# Fitting a minibinder to a strand edge on an acyl-CoA thioesterase

An exposed β-strand poses a particular chemical problem. Its backbone offers hydrogen bonds to any strand that lines up beside it, so a selective binder must also suit the surrounding side chains, covering the greasy ones without stranding a charge. The target here was an acyl-CoA thioesterase from Chloroflexota, and the starting binder was an 84-residue miniprotein.

Target sequence: MMTTITPSYPQEFPYYEDIKVRYSDLDTLQHVNNVSILEYIETARTGYYRASGIWDGTIRNGFGMVVASVKIDYLTSIQFGDPVRVGIKVGHLGSKSLRFRFQVENSETKIAFARGEVVMVAYNHTEERSQPVSQEWREKLAAFENNQELLA

Starting binder: GAARPRIVSQEFRLLPDGSLEVRLRLSDGEVITLVFSREEIERSAADVRVRSDSLAAAMLALILRGLASYQFRGFDFPKNLDYD

A model of the two together, with the target as the first chain:
């Protein structure tokens, strides 16, 4: 009998976003607070959208994706002065959803600060319901990820 | 020592009815599950700077700041989320 196993996290990502840690990101213990970490991940996801070509960078009429879930493990605190980057990739492309895997890491040592997943859902705001991820997006994501399995 | 437990893992998920489920794992092993109604979410989204002594309200405010994609004032959270 095969039990479900938590997948190992990727060691390399097709996209990295360098993060400038600001003094205002710190909590009273002089570590980067968890809210700032979530903001770094959102920044990286937005960068991924532009790099892969599924978003043209305009904010008119929204982007057509909504956050459905986030899971994050906080592994090691980030210190002011740490060189930080966020790696992000598509882990799974469903019929209506896009599951990203991400890792916040020290860009020099590669030690992970945090990692997890974000599920984004393609969403029709007029009809107020989920909708299929378009073939155009599937093709762009498959090309960017160099992974034909993303084509449904 | 009695150091305060830290959040070592969190997960949140928008449910089909528009409510938000949050699960936190603390460093002492405790797991906390919170559920926020659409009304609570919309109120917090409209005023993300409101301080609260409630753990639930403080956690919701932190989560909403991180979710950036719902930054419209007066925007209802999506309904009928159906995904694989």
């Amino acid at each position: 009998m095969m039990t479900t196993i938590t997948p190992s996290y990727p060691q390399e990502f097709p996209y990295y976003e360098d993060i400038k840690v600001r003094y205002s990101d710190l909590d009273t213990l002089q570590h980067v607070n968890n809210v700032s970490i979530l903001e770094y991940i959102e920044t990286a996801r937005t960068g991924y959208y532009r790099a892969s070509g599924i978003w043209d960078g305009t904010i008119r009429n929204g982007f057509g994706m909504v956050v459905a879930s986030v899971k994050i493990d906080y592994l090691t605190s980030i210190q002011f002065g740490d060189p930080v980057r966020v790696g992000i990739k598509v882990g799974h492309l469903g019929s209506k959803s896009l599951r990203f895997r991400f890792q916040v890491e020290n860009s020099e040592t590669k030690i992970a600060f945090a990692r997890g997943e974000v599920v984004m859902v393609a969403y029709n705001h007029t009809e107020e319901r989920s909708q299929p991820v378009s073939q155009e997006w599937r093709e762009k994501l498959a090309a960017f990820e160099n992974n034909q399995e993303l084509l449904a | 020592g009695a150091a305060r437990p830290r959040i070592v893992s969190q997960e949140f998920r928008l449910l089909p009815d528009g409510s938000l489920e949050v699960r936190l794992r603390l460093s002492d092993g405790e797991v906390i599950t919170l559920v926020f109604s659409r009304e609570e979410i919309e109120r917090s989204a409209a005023d993300v700077r409101v301080r609260s002594d409630s753990l639930a309200a403080a956690m919701l405010a932190l989560i909403l700041r991180g979710l950036a994609s719902y930054q419209f004032r007066g925007f209802d959270f999506p309904k009928n989320l159906d995904y694989d």

In the starting model, the binder's first strand paired with target residues A68 to Y74, its second helix lay near target V35 and V67, and its tail crossed the sheet around target V119 to Y123. All structures were predicted and all outcomes computed from them, so nothing here was measured. Each step edited the binder and compared the result with the current lead, the best design up to that point.

## Step 1: R13K, Y83D

Binder R13 rested against target S69, while Y83, in the tail, covered target A68, S97, V119 and V121. The edited design ranked lower than the starting one. K13 only grazed the target, D83 left the patch, and the binder settled into a different position. A short carboxylate is probably a poor substitute for a ring on this largely nonpolar surface, though R13K may have contributed.

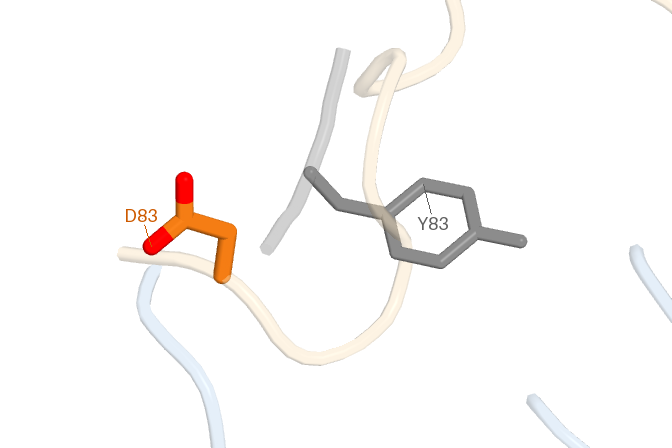
Y83D with the old binder laid onto the new pose, the old side chain gray and the new one orange; target residues, blue in these close-ups, are too distant to be drawn here. In every panel, a dashed line is a polar contact in that particular model; the description keeps to bonds found in a majority of the models.

## Step 2: Q10E, L14F, R65D

On the binder's first strand, Q10 hydrogen-bonded to target I72 and Y74, and L14 paired with target A68. R65, in the second helix, leaned on target V35. The ranking was essentially unchanged, and the starting design stayed the current lead. E10 preserved the glutamine's contacts and F14 kept the backbone bond, but D65 sat near the like-charged target E39. That repulsion could have masked a benefit from the other edits.

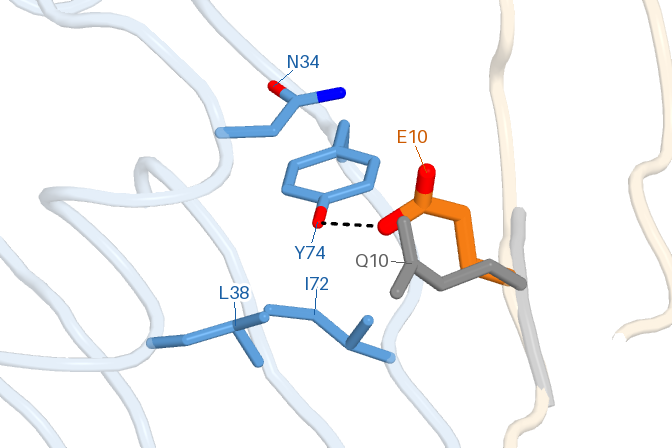
Q10E beside target N34, L38, I72 and Y74.

## Step 3: I7D, V8G, D82W

Binder I7 lay against target Y74, and V8 bonded to that residue's backbone. In the tail, D82 formed a salt bridge with target K96 and a backbone hydrogen bond to S130. The modelled interaction became far weaker, and the binder could not be placed reliably. Disturbing the strand and tail together may have been too much, but no individual edit could be blamed.

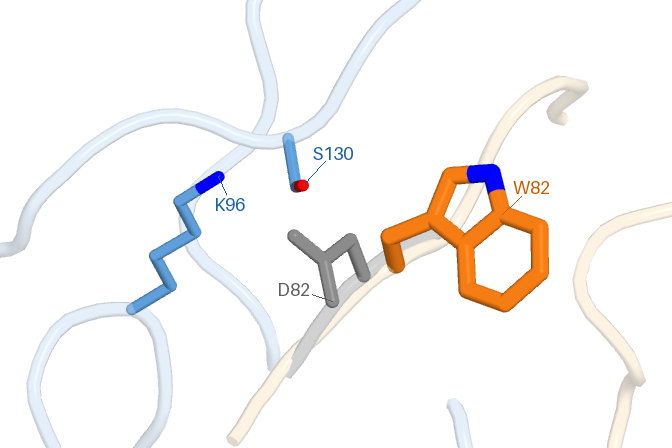
D82W with target K96 and S130.

## Step 4: I7T, Y83E

Binder I7 met the target's Y74, and Y83 covered the patch around target V119 and V121. Replacing them was computed to be unfavorable. T7 hardly reached Y74, E83 found no lasting partner, and the binder moved, pulling its P78 off target V66 and Y123. The resemblance to step 1 suggested that this patch accommodates an acid poorly.

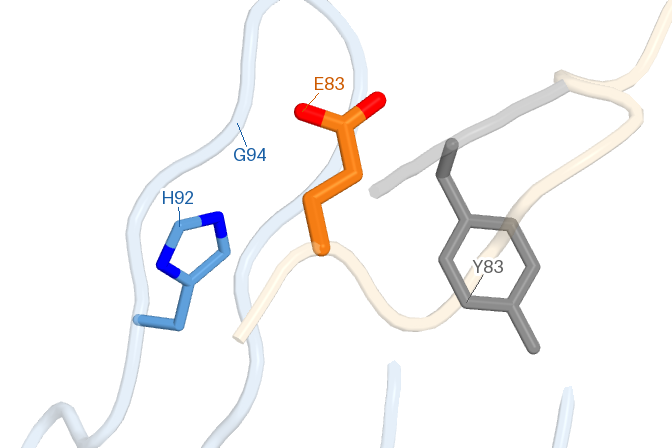
Y83E near target H92 and G94, with the old binder laid onto the new pose.

## Step 5: Q10E, L14F

Binder Q10 bonded to target I72 and Y74, and L14 sat against target A68; this time R65 was left alone. The design ranked higher and became the current lead.

E10 kept the glutamine's bonds, while the larger F14 reached target V67 as well as A68, plausibly burying more nonpolar surface. Binder R65 now formed a salt bridge with target E39. The credit could not be divided between Q10E and L14F, but this design differed from step 2 only at position 65, so R65D had cancelled their predicted benefit.

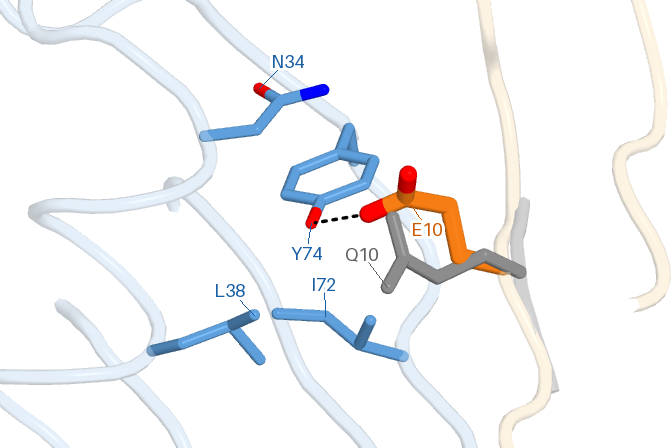
Q10E with target N34, L38, I72 and Y74 around it.

## Step 6: I7Y, E10I

Binder I7 and E10 both touched target Y74, and E10 also hydrogen-bonded to it. The pair of edits was predicted to destabilize the complex severely. Y7 gained a hydrogen bond to target N34, whereas I10 kept its backbone pairing with target I72 but lost the bond to Y74. An isoleucine side chain cannot accept a hydrogen bond, which may have outweighed the added contact.

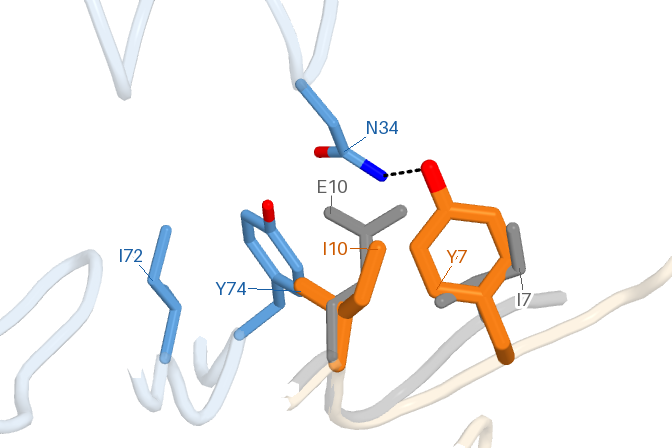
E10I and I7Y alongside target N34, I72 and Y74.

## Step 7: A45V, L62S, K79R

Binder A45, in the first helix, had no persistent partner on the target, and L62, in the second, just brushed target V35. K79, in the tail, made a backbone hydrogen bond to target Y123 and a salt bridge with E128. The modelled interaction got stronger, and all three edits were carried forward into the current lead.

V45 and S62 remained peripheral, and R79 still touched E128, though without the salt bridge. Elsewhere, binder S9 gained hydrogen bonds to target I72 and D73, and binder Y70 gained one to the backbone of target L38, while the R65 salt bridge disappeared. The edited residues' own contacts did not explain the gain, which may have come from a subtle reseating of the binder.

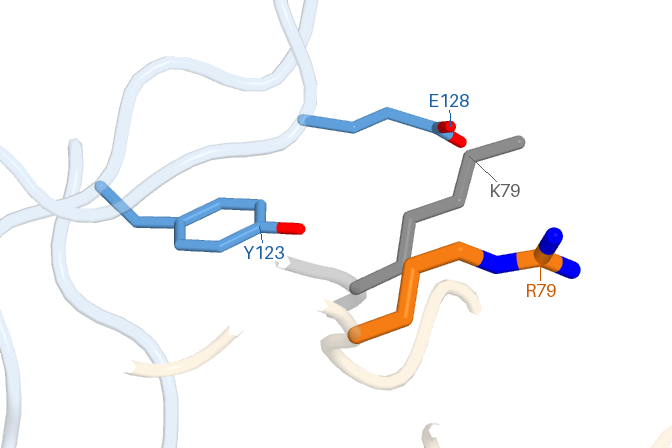
K79R next to target Y123 and E128.

## Step 8: E10N, Y70E

Binder E10 hydrogen-bonded to target Y74. Binder Y70, in the second helix, nestled among target L38, I41, E42, V67, V70 and V118 and made a backbone bond to R45. This variant ranked far lower. The shorter N10 lost the bond to Y74, and E70 abandoned the pocket, only skimming target W55 and I59. A mostly hydrophobic pocket bordered by a glutamate probably disfavors another acid, although either loss could have mattered.

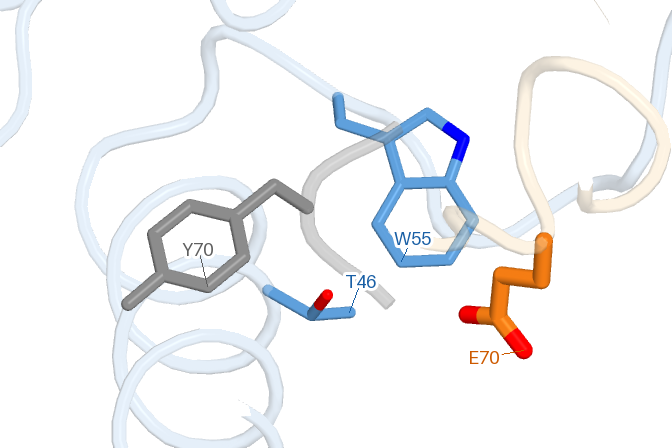
Y70E near target T46 and W55, with the old binder laid onto the new pose.

## Step 9: E11L, F14M

Binder E11 lay along target K71, and F14 covered target V67 and A68. The substitutions were computed to be strongly unfavorable. L11 still touched K71 but offered it no opposite charge. M14 no longer reached V67, and binder Y70 also lost several contacts. The phenyl ring may have helped organize this corner in a way that flexible methionine could not.

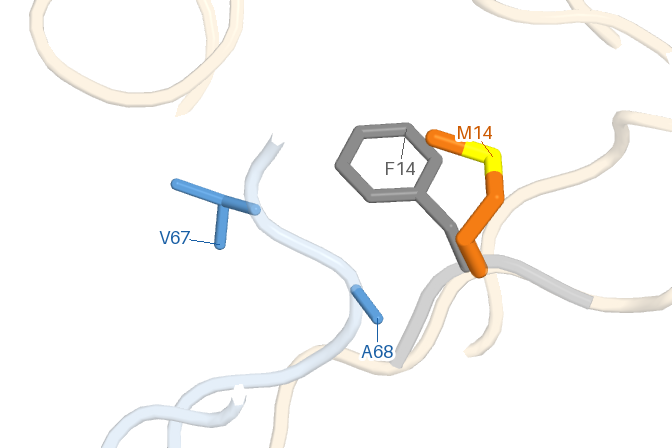
F14M with target V67 and A68.

## Step 10: S9Y, E10R, R13L

Along the paired strand, binder S9 hydrogen-bonded to target I72 and D73, E10 did so to target Y74, and R13 touched target S69. The modelled interaction weakened sharply. Y9 spread over target K71 to D73 without serine's hydrogen bonds, R10 lost the bond to Y74, and L13 made only glancing contact. Binder Y70 also slipped from target L38 and I41. Added bulk apparently did not make up for well-placed polar groups.

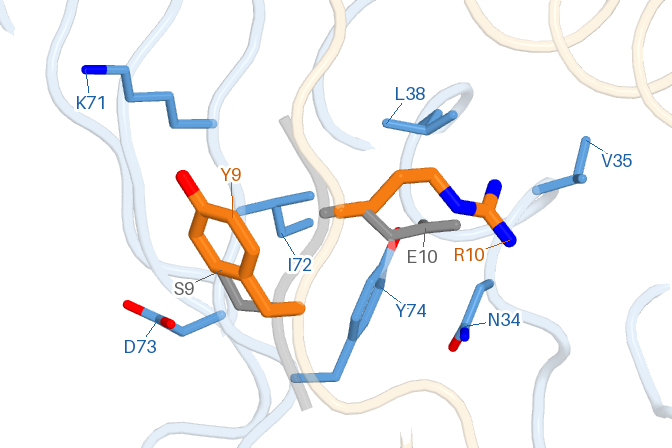
E10R and S9Y among target N34, V35, L38, K71, I72, D73 and Y74.

## Step 11: E11W, F72I, D76P

Binder E11 touched target K71. In the loop after the second helix, F72 lay against target W55 and F63, and D76 lightly met target H125. The design fell below the current lead. W11 stayed against K71, but neither I72 nor P76 of the binder held any contact. Losing an aromatic cluster was one plausible cost, and stiffening the loop with proline was another.

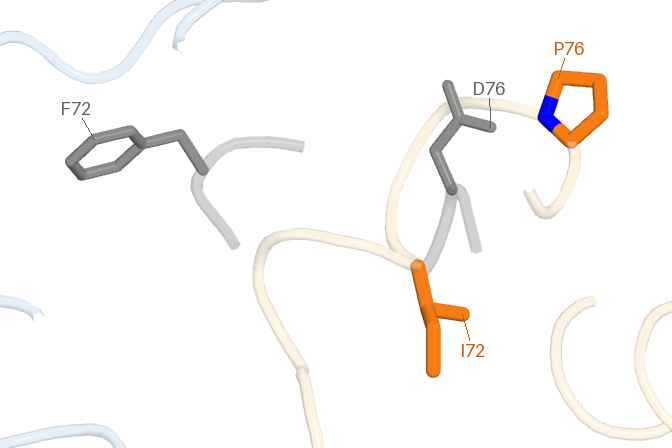
F72I and D76P with the old binder laid onto the new pose and no target residue near enough to draw.

## Step 12: V8G, F12N, F72Y

Binder V8 paired with target Y74, F12 paired with target V70 and covered L38, and F72 met target W55 and F63. These edits were predicted to destabilize the complex. G8 and N12 kept their backbone bonds, but N12 gave up the hydrophobic contacts, and glycine probably loosened the strand. Binder Y72 lost touch with the target, hinting that being aromatic was not enough at that position.

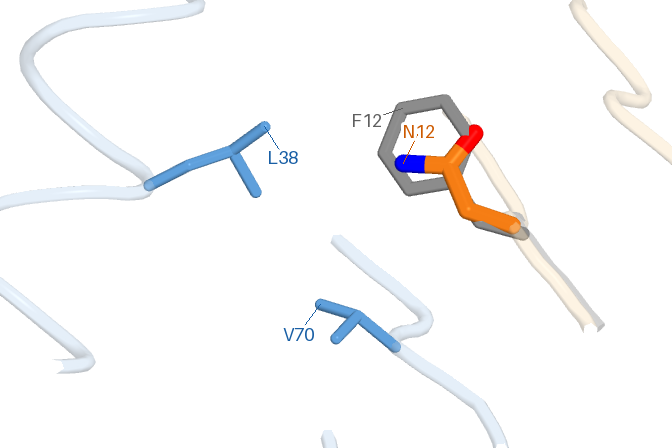
F12N beside target L38 and V70.

## Step 13: S9D, P78A, Y83F

Binder S9 bonded to target I72 and D73. In the tail, P78 rested on target V66 and Y123, and Y83 covered the patch around target V119. The result ranked much lower. F83 retained the tyrosine's contacts and added target K96, so it seemed the least likely cause. More probably, the cost came from placing D9 beside the negative charge of target D73, or from A78 losing the proline's contacts.

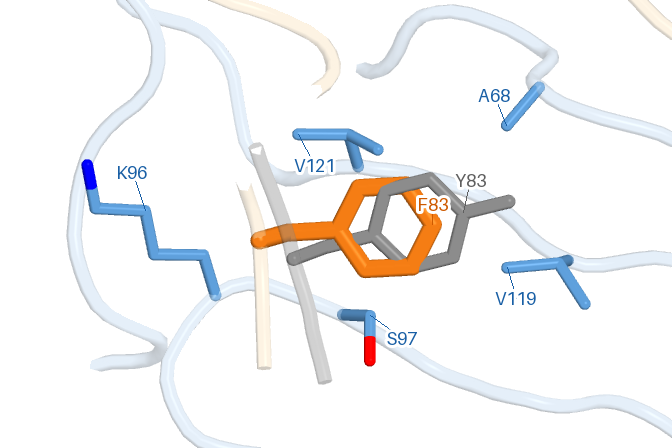
Y83F with target A68, K96, S97, V119 and V121.

## Step 14: I7V, F72R, R79Y

Binder I7 touched target Y74, F72 sat against target W55 and F63, and R79 contacted target Y123 and E128. A large loss of stability was predicted. V7 scarcely reached Y74, R72 found no regular partner, and Y79 kept only the backbone bond to Y123. Binder Y70 lost part of its pocket too, so the damage was probably spread across the interface.

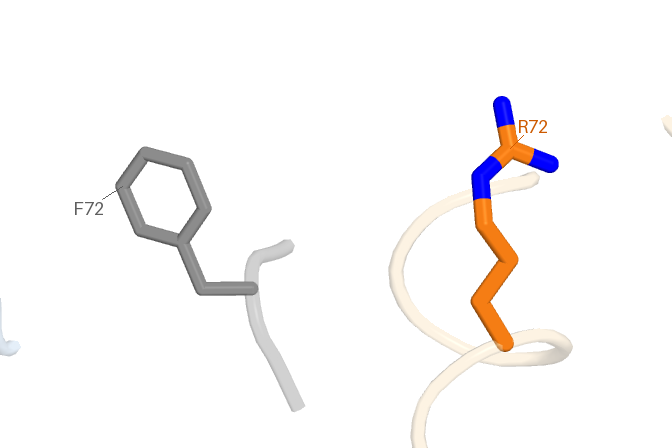
F72R with the old binder laid onto the new pose and no target residue within drawing distance.

## Step 15: S62L, Y70P

Both positions belonged to the binder's second helix, where S62 grazed target V35 and Y70 filled the pocket between target L38 and V67. The modelled interaction got weaker. L62 was as marginal as the serine, while P70 only brushed target E42, and the following binder loop lost contacts with target V67, W55 and H125. Proline probably both emptied the pocket and distorted the end of the helix.

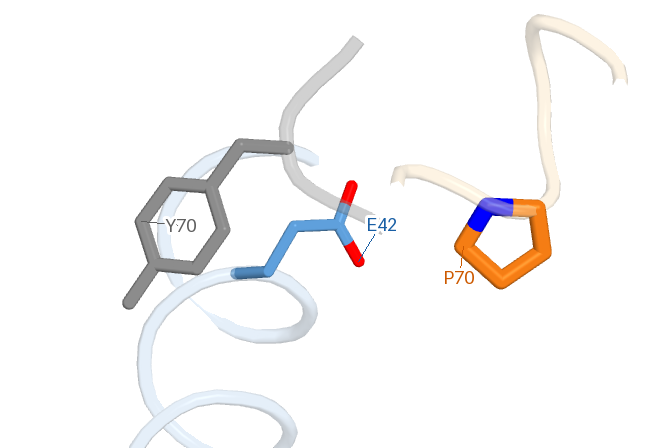
Y70P near target E42, with the old binder laid onto the new pose.

## Step 16: I7M, Y70L

Binder I7 lay on target Y74, and Y70 occupied the pocket, hydrogen-bonding to the backbone of target L38. The variant ranked about level with the current lead, which was kept. M7 preserved the contact with Y74. L70 reached less of the pocket but held target E42, V67 and the backbone bond to R45, while the binder's loop gained contacts with target Y49 and H125. A helix-compatible hydrophobe therefore seemed tolerable here, even without a hydroxyl.

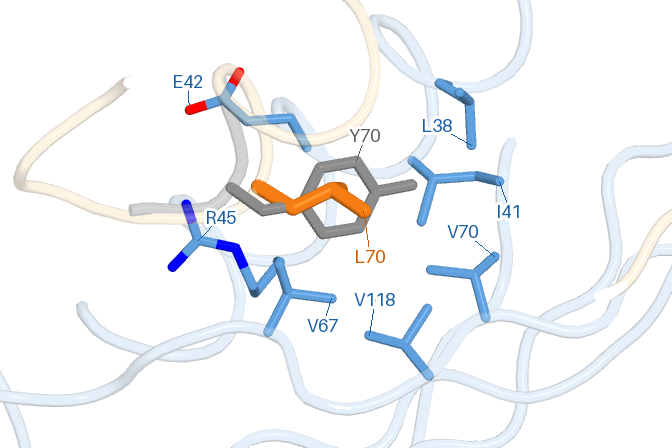
Y70L among target L38, I41, E42, R45, V67, V70 and V118.

## Step 17: F14L, Y70R

Binder F14 covered target V67 and A68, and binder Y70 also touched V67 from within its pocket. Editing both was computed to be highly unfavorable. L14 lost V67, R70 exchanged the pocket contacts for a salt bridge with target E42, and binder F72 came away from target W55 and F63. The new charge pair apparently could not repay the lost nonpolar burial.

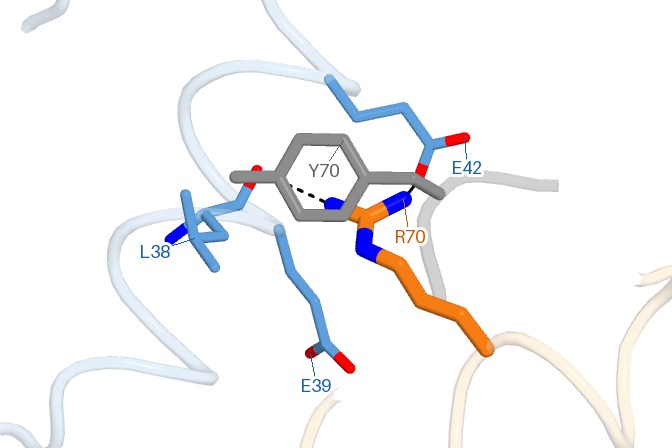
Y70R with target L38, E39 and E42, the old binder laid onto the new pose.

## Step 18: E10Q, A61S, R79K

Binder E10 bonded to target I72 and Y74, A61 in the second helix made no regular contact, and R79 touched target Y123 and E128. The design ranked lower. Q10 kept the glutamate's contacts, S61 stayed clear of the target, and K79 regained a salt bridge with E128. These local contacts did not account for the decline, though binder S9 lost its hydrogen bonds and Y70 drew away from target L38.

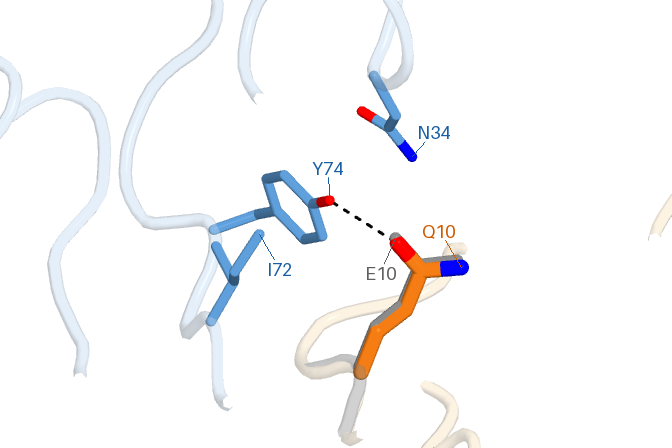
E10Q beside target N34, I72 and Y74.

## Step 19: V8P, F12I

Binder V8 paired with target Y74, while F12 paired with target V70 and covered L38. The modelled interaction became much weaker. Both new residues kept a backbone bond, but I12 lost the ring's contacts, and binder I7 and S9 lost their hold on target Y74 and their hydrogen bonds, respectively. Proline probably strained the strand, and isoleucine, like asparagine earlier, seemed unable to stand in for phenylalanine.

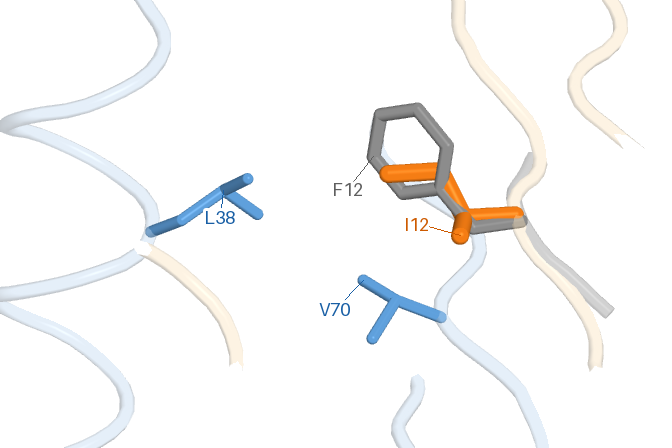
F12I with target L38 and V70.

## The resulting design

The best design overall came from step 7 and carried Q10E, L14F, A45V, L62S and K79R. It ranked far higher than the starting binder, and its interface was predicted with confidence.

Final binder: GAARPRIVSEEFRFLPDGSLEVRLRLSDGEVITLVFSREEIERSVADVRVRSDSLAAAMLASILRGLASYQFRGFDFPRNLDYD

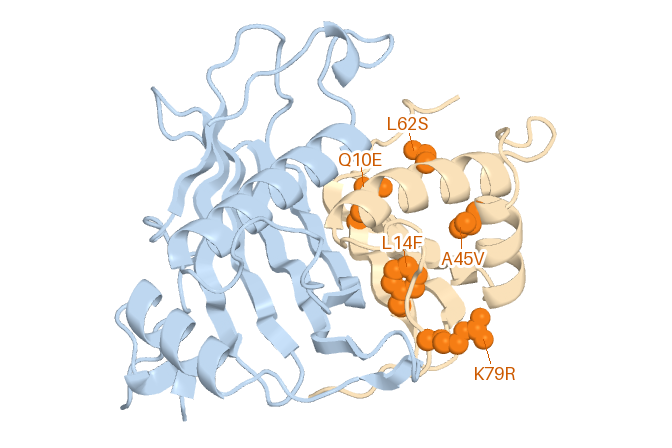
The whole final complex, with the target pale blue, the binder pale orange and the side chains that differ from the start as orange spheres.

## What this target wants from a binder

Because edits came in groups, most preferences for individual residues are inferences. The predictions favor a regular strand paired with target A68 to Y74 through binder positions 8, 10, 12 and 14. Along it, they favor a sizeable hydrophobe at 7, serine at 9 beside target D73, and glutamate at 10, whose bond to target Y74 only glutamine also kept. Phenylalanines at 12 and 14 suited the nonpolar surface of target L38, V70, V67 and A68.

Beyond the strand, the models favor tyrosine, or possibly leucine, at binder position 70 and phenylalanine at 72 against target W55 and F63. In the tail, they favor keeping P78 and L81 on the sheet, R79 near target E128, D82 near target K96, and an aromatic ring at 83.

The predictions argue against acids near target E39 or D73, charges at binder positions 70, 72 and 83, glycine or proline at 8, and proline at 70. Backbone pairing survived in many lower-ranked designs, and an added salt bridge did not ensure a better rank. The models preferred designs that kept the pairing, the hydrophobic contacts and the side-chain hydrogen bonds together.